Antibody variants against the thiamine biosynthesis protein ThiS

The target is ThiS from Acidobacteriota, a small sulfur carrier protein of thiamine biosynthesis.

Target sequence: MQHATESTFRIVVNGESREVRAGETIAGLVRTLELDPGRLAIELDRRIVKRTAWAATALSEGARLEIVQFVGGG

The site spans strand and loop residues and the edge of a helix. The binder is an antibody Fv, made of heavy-chain and light-chain variable domains.

Starting design: VH: QITLKESGPTLVKPTQTLTLTCTVSGFSLTVAVIHWIRQPPGKALEWLGVIGIHGFTDYNAAFMSRLTITKDNSKNQVVLTMNNMDPVDTATYYCARLNVGIFAFVYWGQGTLVTVSS VL: DIQMTQSPSSLSASVGDRVTITCKASQDINGDLAWYQQKPGKAPKLLIYDATNLHTGVPDRFSGSGYGTDFTFTISSLQPEDIATYFCQQDKSYPWTFGQGTKLEIK

Backbone model:
């Protein structure tokens, strides 16, 4: 018997292909990558995405993310 | 110390192209998000557009047909180009750095007044 | 585009008074609102971000509240140095838009 099999799709993070589960969000990806959300800037498909919107921003097949980590108070 | 400074012509004739340069210091444009915002005398601020970390842009649709924002990371410069200037475009033009952590404009240039008249 | 409507357009108050400025968004912006202070000839200065959060270094007599479409900015005890124009700004969607400003004077 097949149990709940979650579908996956591919995205590109900093130029590298990666599988994610259907329904994954930017916030979920940040947790999976174990990144400090307070020190990141994220562009999704060429647009900066506000950190407070990460949990509500679902990823789609072929999404392109650029994740940049800042150092210092900026 | 983080600074931004706008430079360029202060007087432009109608139909001419405006080019303004925002020169930055104290941070790298390779990790910065820079916006252009203008303020007509006595009126509300108007958002013009943004250039992101990797050089991608978004523009206010009201100006999109005549607005271009570019940057040169090695020169610490962000350039605003606005074609076909009109007297209604008279305003103080600001570049501002988005603080990505709080998603607000903490650092602004001093602004430059551009007057469009015959 | 999301229109931001401030009220009042101007006000005059005495040192020590409580001052309240409102900003209304034409559609739901959650808490995606900032308040700026602008003095003549100067760039805006950030006071409040995400509707309620006081920016570092800003005196605690400044505060913000609201969610959705209706937002309030308050100065609990007006000081002489608070003479300025105050703007709200939404960052929910492009184009980012600003209120028309409230000019605050001391009588």

Residues are numbered sequentially along each chain, not by an antibody scheme. All structures and outcomes here are computed, and experiments might show different effects. Each step is compared with the reference, the best design so far, which is initially the starting design.

What does heavy-chain F56E, in CDR-H2, do? It is expected to reduce affinity. Heavy-chain Phe56 rests against target Arg46, and the glutamate variant has no reliably predicted binding position. An acid beside arginine might seem attractive, but it probably cannot replace the broad surface of an aromatic ring. The reference stays.

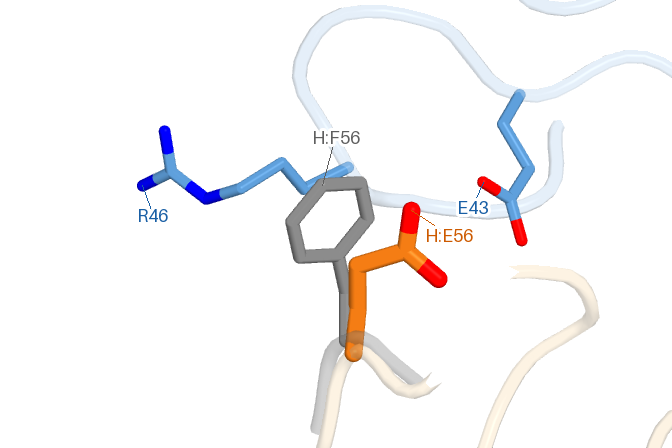
Heavy-chain F56E is shown with the old side chain in gray, the new one in orange, and target Glu43 and Arg46 in blue. The close-ups each come from a single predicted structure, whose polar contacts are dashed; the text follows the consensus of the predictions, so the two can differ.

How does heavy-chain V33F/D58W fare? It scores far below the reference and is dropped. Heavy-chain Val33 touches target Ile48, while heavy-chain Asp58 forms a salt bridge with target Arg47. The variant's placement is uncertain. Both changes add bulk and one removes a charge, so crowding or the loss of the salt bridge could be responsible.

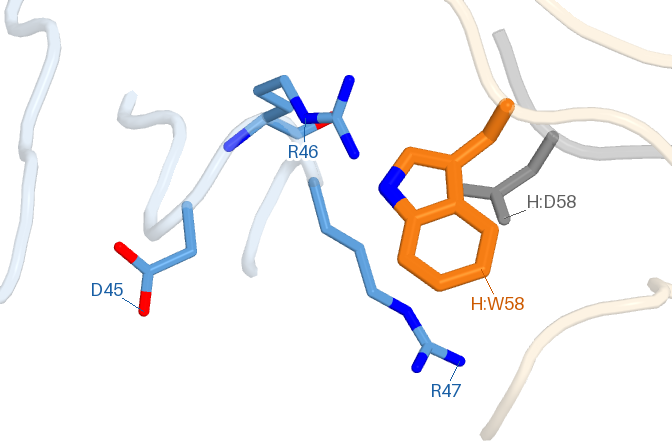
Heavy-chain D58W is shown with target Asp45, Arg46 and Arg47.

What follows from heavy-chain H54K? Predicted affinity is about the same, and histidine is retained. Heavy-chain His54 hydrogen-bonds to target Glu43 and lies against target Glu66. Lysine keeps only the Glu66 contact, but its positive charge near these acids may make up for the missing bond.

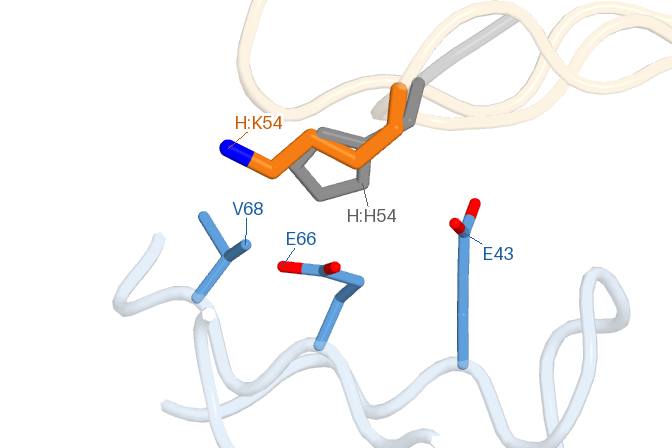
Heavy-chain H54K appears beside target Glu43, Glu66 and Val68.

What happens when heavy-chain F56Y is paired with light-chain D32S? The pair is expected to enhance affinity and becomes the reference. Tyrosine preserves the ring against target Arg46 and adds a hydroxyl. In CDR-L1, serine replaces a salt bridge to target Lys50 with a hydrogen bond. This step alone cannot assign the gain to either change.

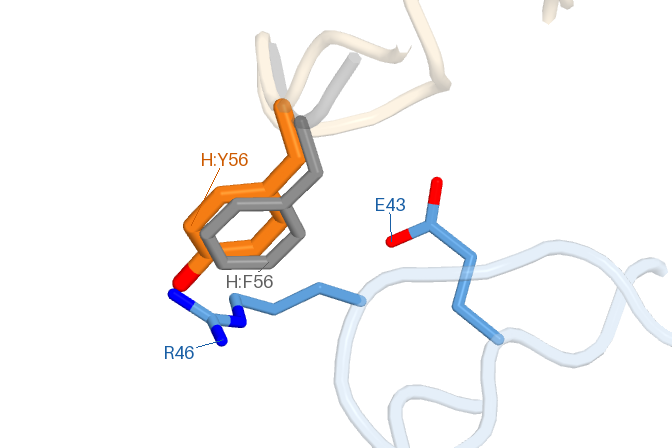
Heavy-chain F56Y is drawn with target Glu43 and Arg46.

Where does heavy-chain G26A/Y56L rank? It falls far below the reference and is set aside. Heavy-chain Gly26 has no consistent contact with the target, whereas heavy-chain Tyr56 leans on target Arg46. No dependable complex emerges for the variant. Leucine may be a poor substitute for a flat ring beside arginine, though replacing the glycine could also distort CDR-H1.

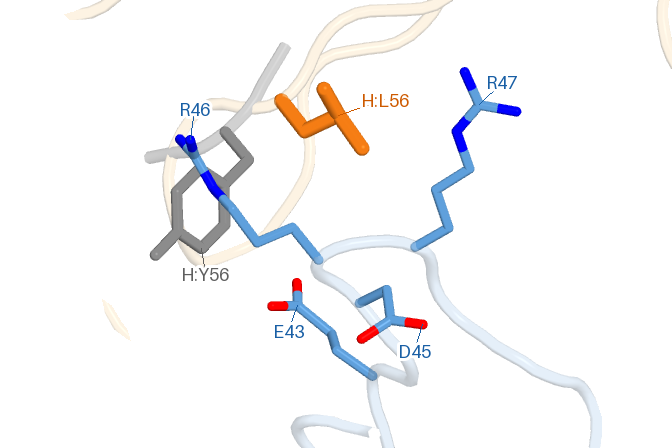
Heavy-chain Y56L is shown among target Glu43, Asp45, Arg46 and Arg47.

What is the effect of heavy-chain F27L with light-chain D50Y? A large reduction in affinity is expected, so neither is kept. Light-chain Asp50 makes a salt bridge to target Lys50, which tyrosine cannot reproduce. Heavy-chain Phe27 does not steadily touch the target but may support its own loop. With the new contacts unresolved, either change could contribute.

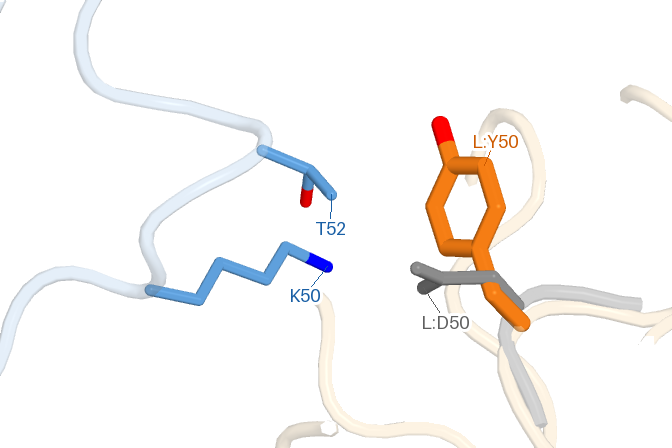
Light-chain D50Y appears with target Lys50 and Thr52.

How does CDR-H3 respond to heavy-chain R97L/F103L? The variant scores far below the reference, which stands. Heavy-chain Phe103 lies against target Ile48 and Lys50, while heavy-chain Arg97 only grazes target Gly73. The variant cannot be placed with confidence. A smaller side chain may cover Ile48 and the lysine's carbon chain less well, and removing the arginine may unsettle the base of the loop.

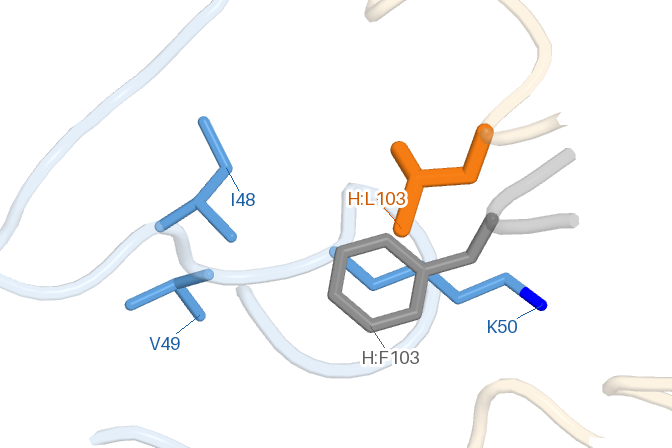
Heavy-chain F103L is drawn beside target Ile48, Val49 and Lys50.

What does light-chain D50Q do on its own? It is expected to reduce affinity, and aspartate stays. The salt bridge to target Lys50 disappears, leaving glutamine just brushing target Thr52. Because this change comes alone, it is good evidence that the position benefits from a negative charge that a neutral polar group cannot replace.

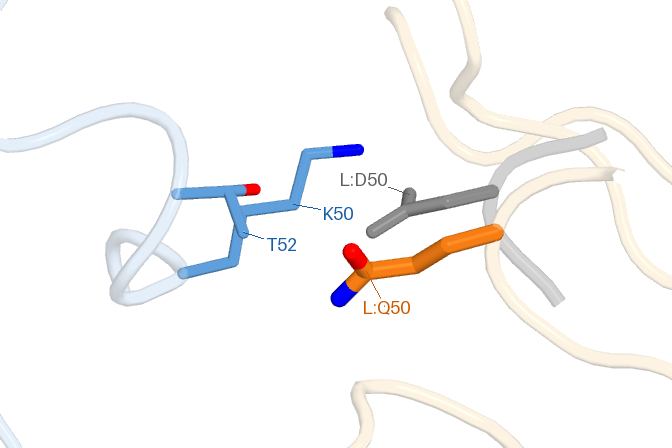
Light-chain D50Q is shown near target Lys50 and Thr52.

How does heavy-chain G101V compare? It scores about level with the reference and is not adopted. Heavy-chain Gly101 uses its backbone to hydrogen-bond with target Arg51. Valine instead meets target Phe70, and heavy-chain Val33 loses its contact with target Ile48. The new hydrophobic contact seems roughly to balance what is given up.

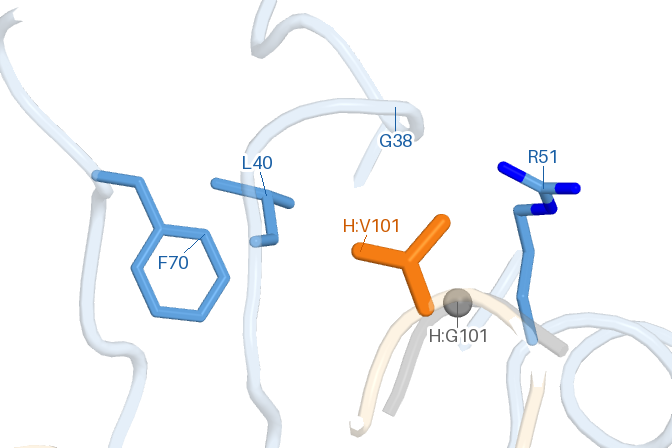
Heavy-chain G101V appears with target Gly38, Leu40, Arg51 and Phe70.

What comes of heavy-chain T30S/D58K? Predicted affinity drops sharply, leaving the reference in place. Heavy-chain Thr30 only skims target Val68, but heavy-chain Asp58 pairs with target Arg47. The variant has no trustworthy bound arrangement. Repulsion between the new lysine and Arg47 is the likelier cause, although the changes are not tested separately.

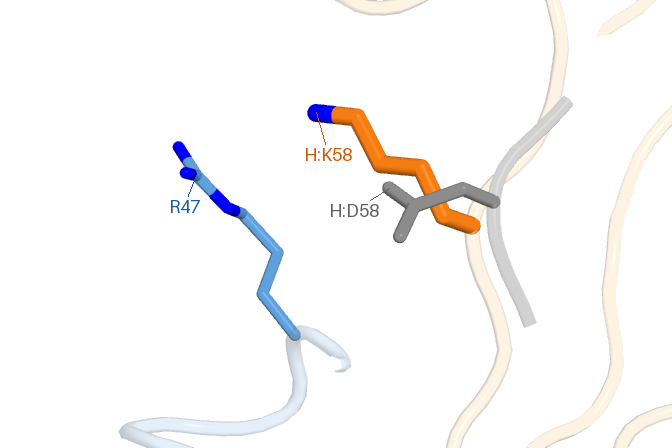
Heavy-chain D58K is drawn with target Arg47.

What about heavy-chain F103T together with light-chain D91R? This pair scores far below the reference and is discarded. Both original residues meet target Lys50, heavy-chain Phe103 through packing and light-chain Asp91 through a salt bridge. How the variant would sit is unclear. Threonine offers much less surface to target Ile48 and Lys50, and arginine plausibly repels the lysine.

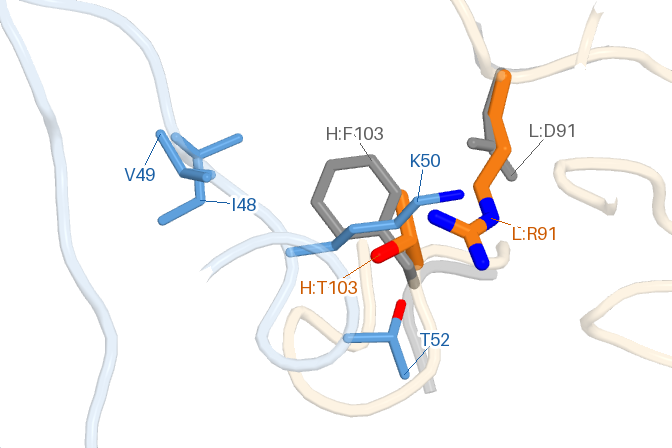
Heavy-chain F103T and light-chain D91R are laid onto the earlier design's pose, with target Ile48, Val49, Lys50 and Thr52.

What results from heavy-chain G52H/V100I? It is expected to enhance affinity greatly and becomes the reference. Heavy-chain Gly52 hardly reaches target Glu43, whereas histidine settles against target Arg47 and hydrogen-bonds to the backbone of target Ile48. Heavy-chain Ile100 touches target Ala41, Ile48 and Phe70, as valine does in the previous reference, and may fill this hydrophobic patch more snugly.

Neighbouring contacts shift too. Heavy-chain Tyr56 gains packing and a hydrogen bond with target Arg47, and heavy-chain Ile53 now rests on target Glu43 instead of Val68. These shifts suggest a closer fit of CDR-H2, but neither change can take the credit alone.

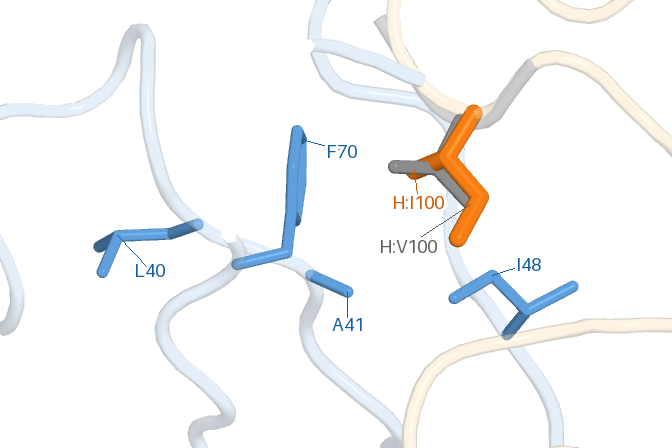
Heavy-chain V100I is shown with target Leu40, Ala41, Ile48 and Phe70.

How does heavy-chain V33L/D58W perform in this setting? It scores far below the reference and is not carried forward. The changes again affect heavy-chain Val33 against target Ile48 and the salt bridge from heavy-chain Asp58 to target Arg47, and no reliable complex is predicted. Using leucine in place of the earlier phenylalanine does not rescue the pairing. That casts suspicion on D58W, though both replacements for valine could be too large.

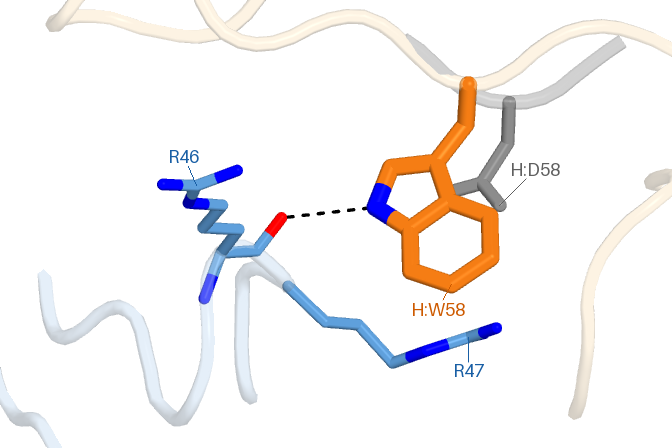
Heavy-chain D58W appears beside target Arg46 and Arg47.

What does light-chain S32D, a return to the starting residue, do? It is expected to enhance affinity, and the variant becomes the reference. Serine's hydrogen bond to target Lys50 gives way to a salt bridge and close packing, while heavy-chain Phe103 gains contact with target Val49. Charge pairing probably explains the gain. It also suggests that heavy-chain F56Y drove the earlier paired improvement, although the surrounding design now differs.

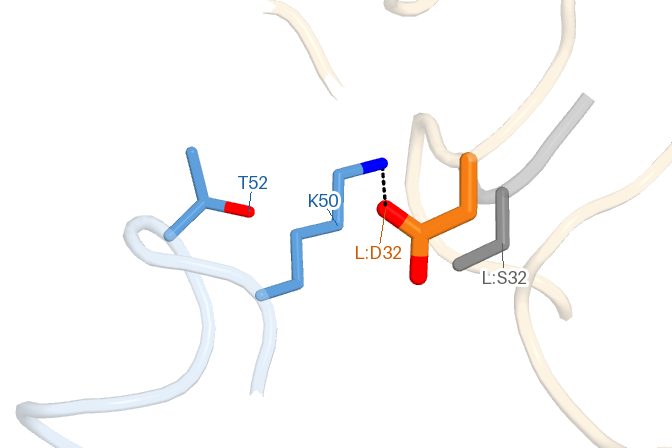
Light-chain S32D is drawn with target Lys50 and Thr52.

Where does heavy-chain I100Y with light-chain Y94N land? It scores far below the reference, so both changes are dropped. Heavy-chain Tyr100 still touches target Ala41, Ile48 and Phe70, and its backbone forms a hydrogen bond with that of target Gly74. Heavy-chain Val31 also reaches target Phe70. Meanwhile, light-chain Asn94 lacks the tyrosine's faint contact with target Ile48, and heavy-chain Phe103 loses target Val49. These contacts do not explain so large a fall.

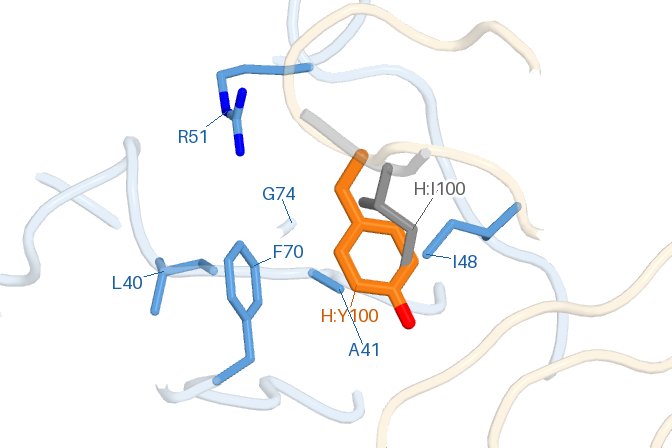
Heavy-chain I100Y is shown among target Leu40, Ala41, Ile48, Arg51, Phe70 and Gly74.

What happens with heavy-chain Y56Q and light-chain D50E? The pair is expected to reduce affinity greatly, and the reference holds. Heavy-chain Gln56 still meets target Arg46 but loses the tyrosine's packing and hydrogen bond with target Arg47. Light-chain Glu50 keeps the salt bridge to target Lys50, while heavy-chain Phe103 loses contact with target Val49. The missing ring is a plausible cause, though the longer acid may also disturb the fit.

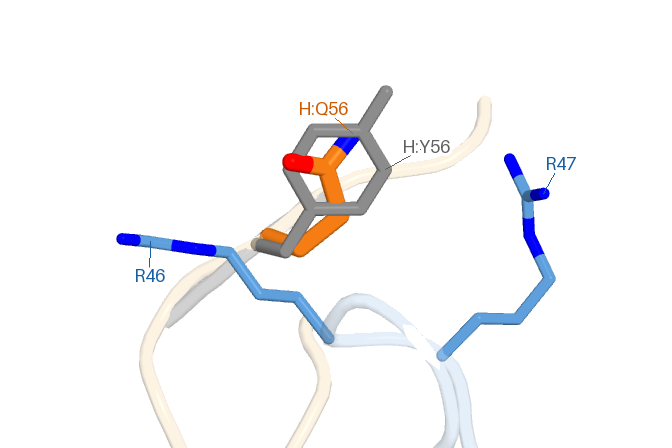
Heavy-chain Y56Q appears with target Arg46 and Arg47.

The best design overall carries heavy-chain G52H/F56Y/V100I and the starting light chain. It scores far above the starting design, and its interface is predicted with confidence.

Final design: VH: QITLKESGPTLVKPTQTLTLTCTVSGFSLTVAVIHWIRQPPGKALEWLGVIHIHGYTDYNAAFMSRLTITKDNSKNQVVLTMNNMDPVDTATYYCARLNIGIFAFVYWGQGTLVTVSS VL: DIQMTQSPSSLSASVGDRVTITCKASQDINGDLAWYQQKPGKAPKLLIYDATNLHTGVPDRFSGSGYGTDFTFTISSLQPEDIATYFCQQDKSYPWTFGQGTKLEIK

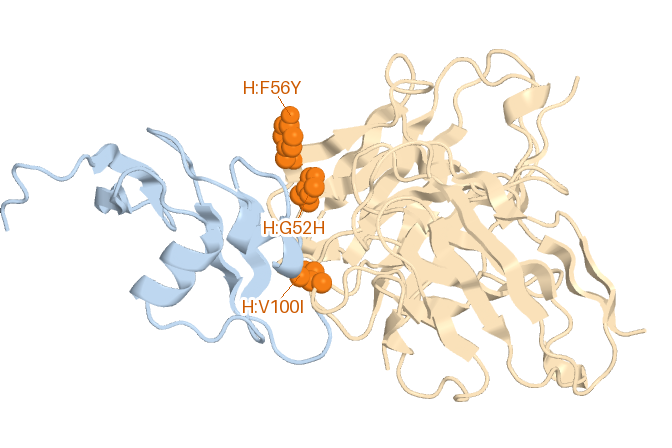
The whole final complex is shown with the target in pale blue, the binder in pale orange, and side chains that differ from the start as orange spheres.

For this target, the predictions favor acids facing the basic residues of the site's loop. Light-chain Asp32, Asp50 and Asp91 gather around target Lys50, and heavy-chain Asp58 pairs with target Arg47. The evidence is clearest at light-chain positions 32 and 50, where single changes rank aspartate above a neutral polar residue.

They also favor rings along that loop: heavy-chain Tyr56 against target Arg46 and Arg47, heavy-chain His52 reaching target Arg47 and the Ile48 backbone, and heavy-chain Phe103 across target Ile48, Val49 and Lys50. Branched hydrophobic residues appear to suit the nonpolar surface, with heavy-chain Ile100 on target Ala41, Ile48 and Phe70 and heavy-chain Val33 on target Ile48. Most of this support comes from paired changes. Heavy-chain positions 54 and 101 look more tolerant, accepting lysine and valine respectively with little predicted effect.

The predictions argue against removing or reversing the acidic charges, giving up the rings at heavy-chain positions 56 and 103, and, less certainly, enlarging heavy-chain Val33 or placing tyrosine at heavy-chain position 100.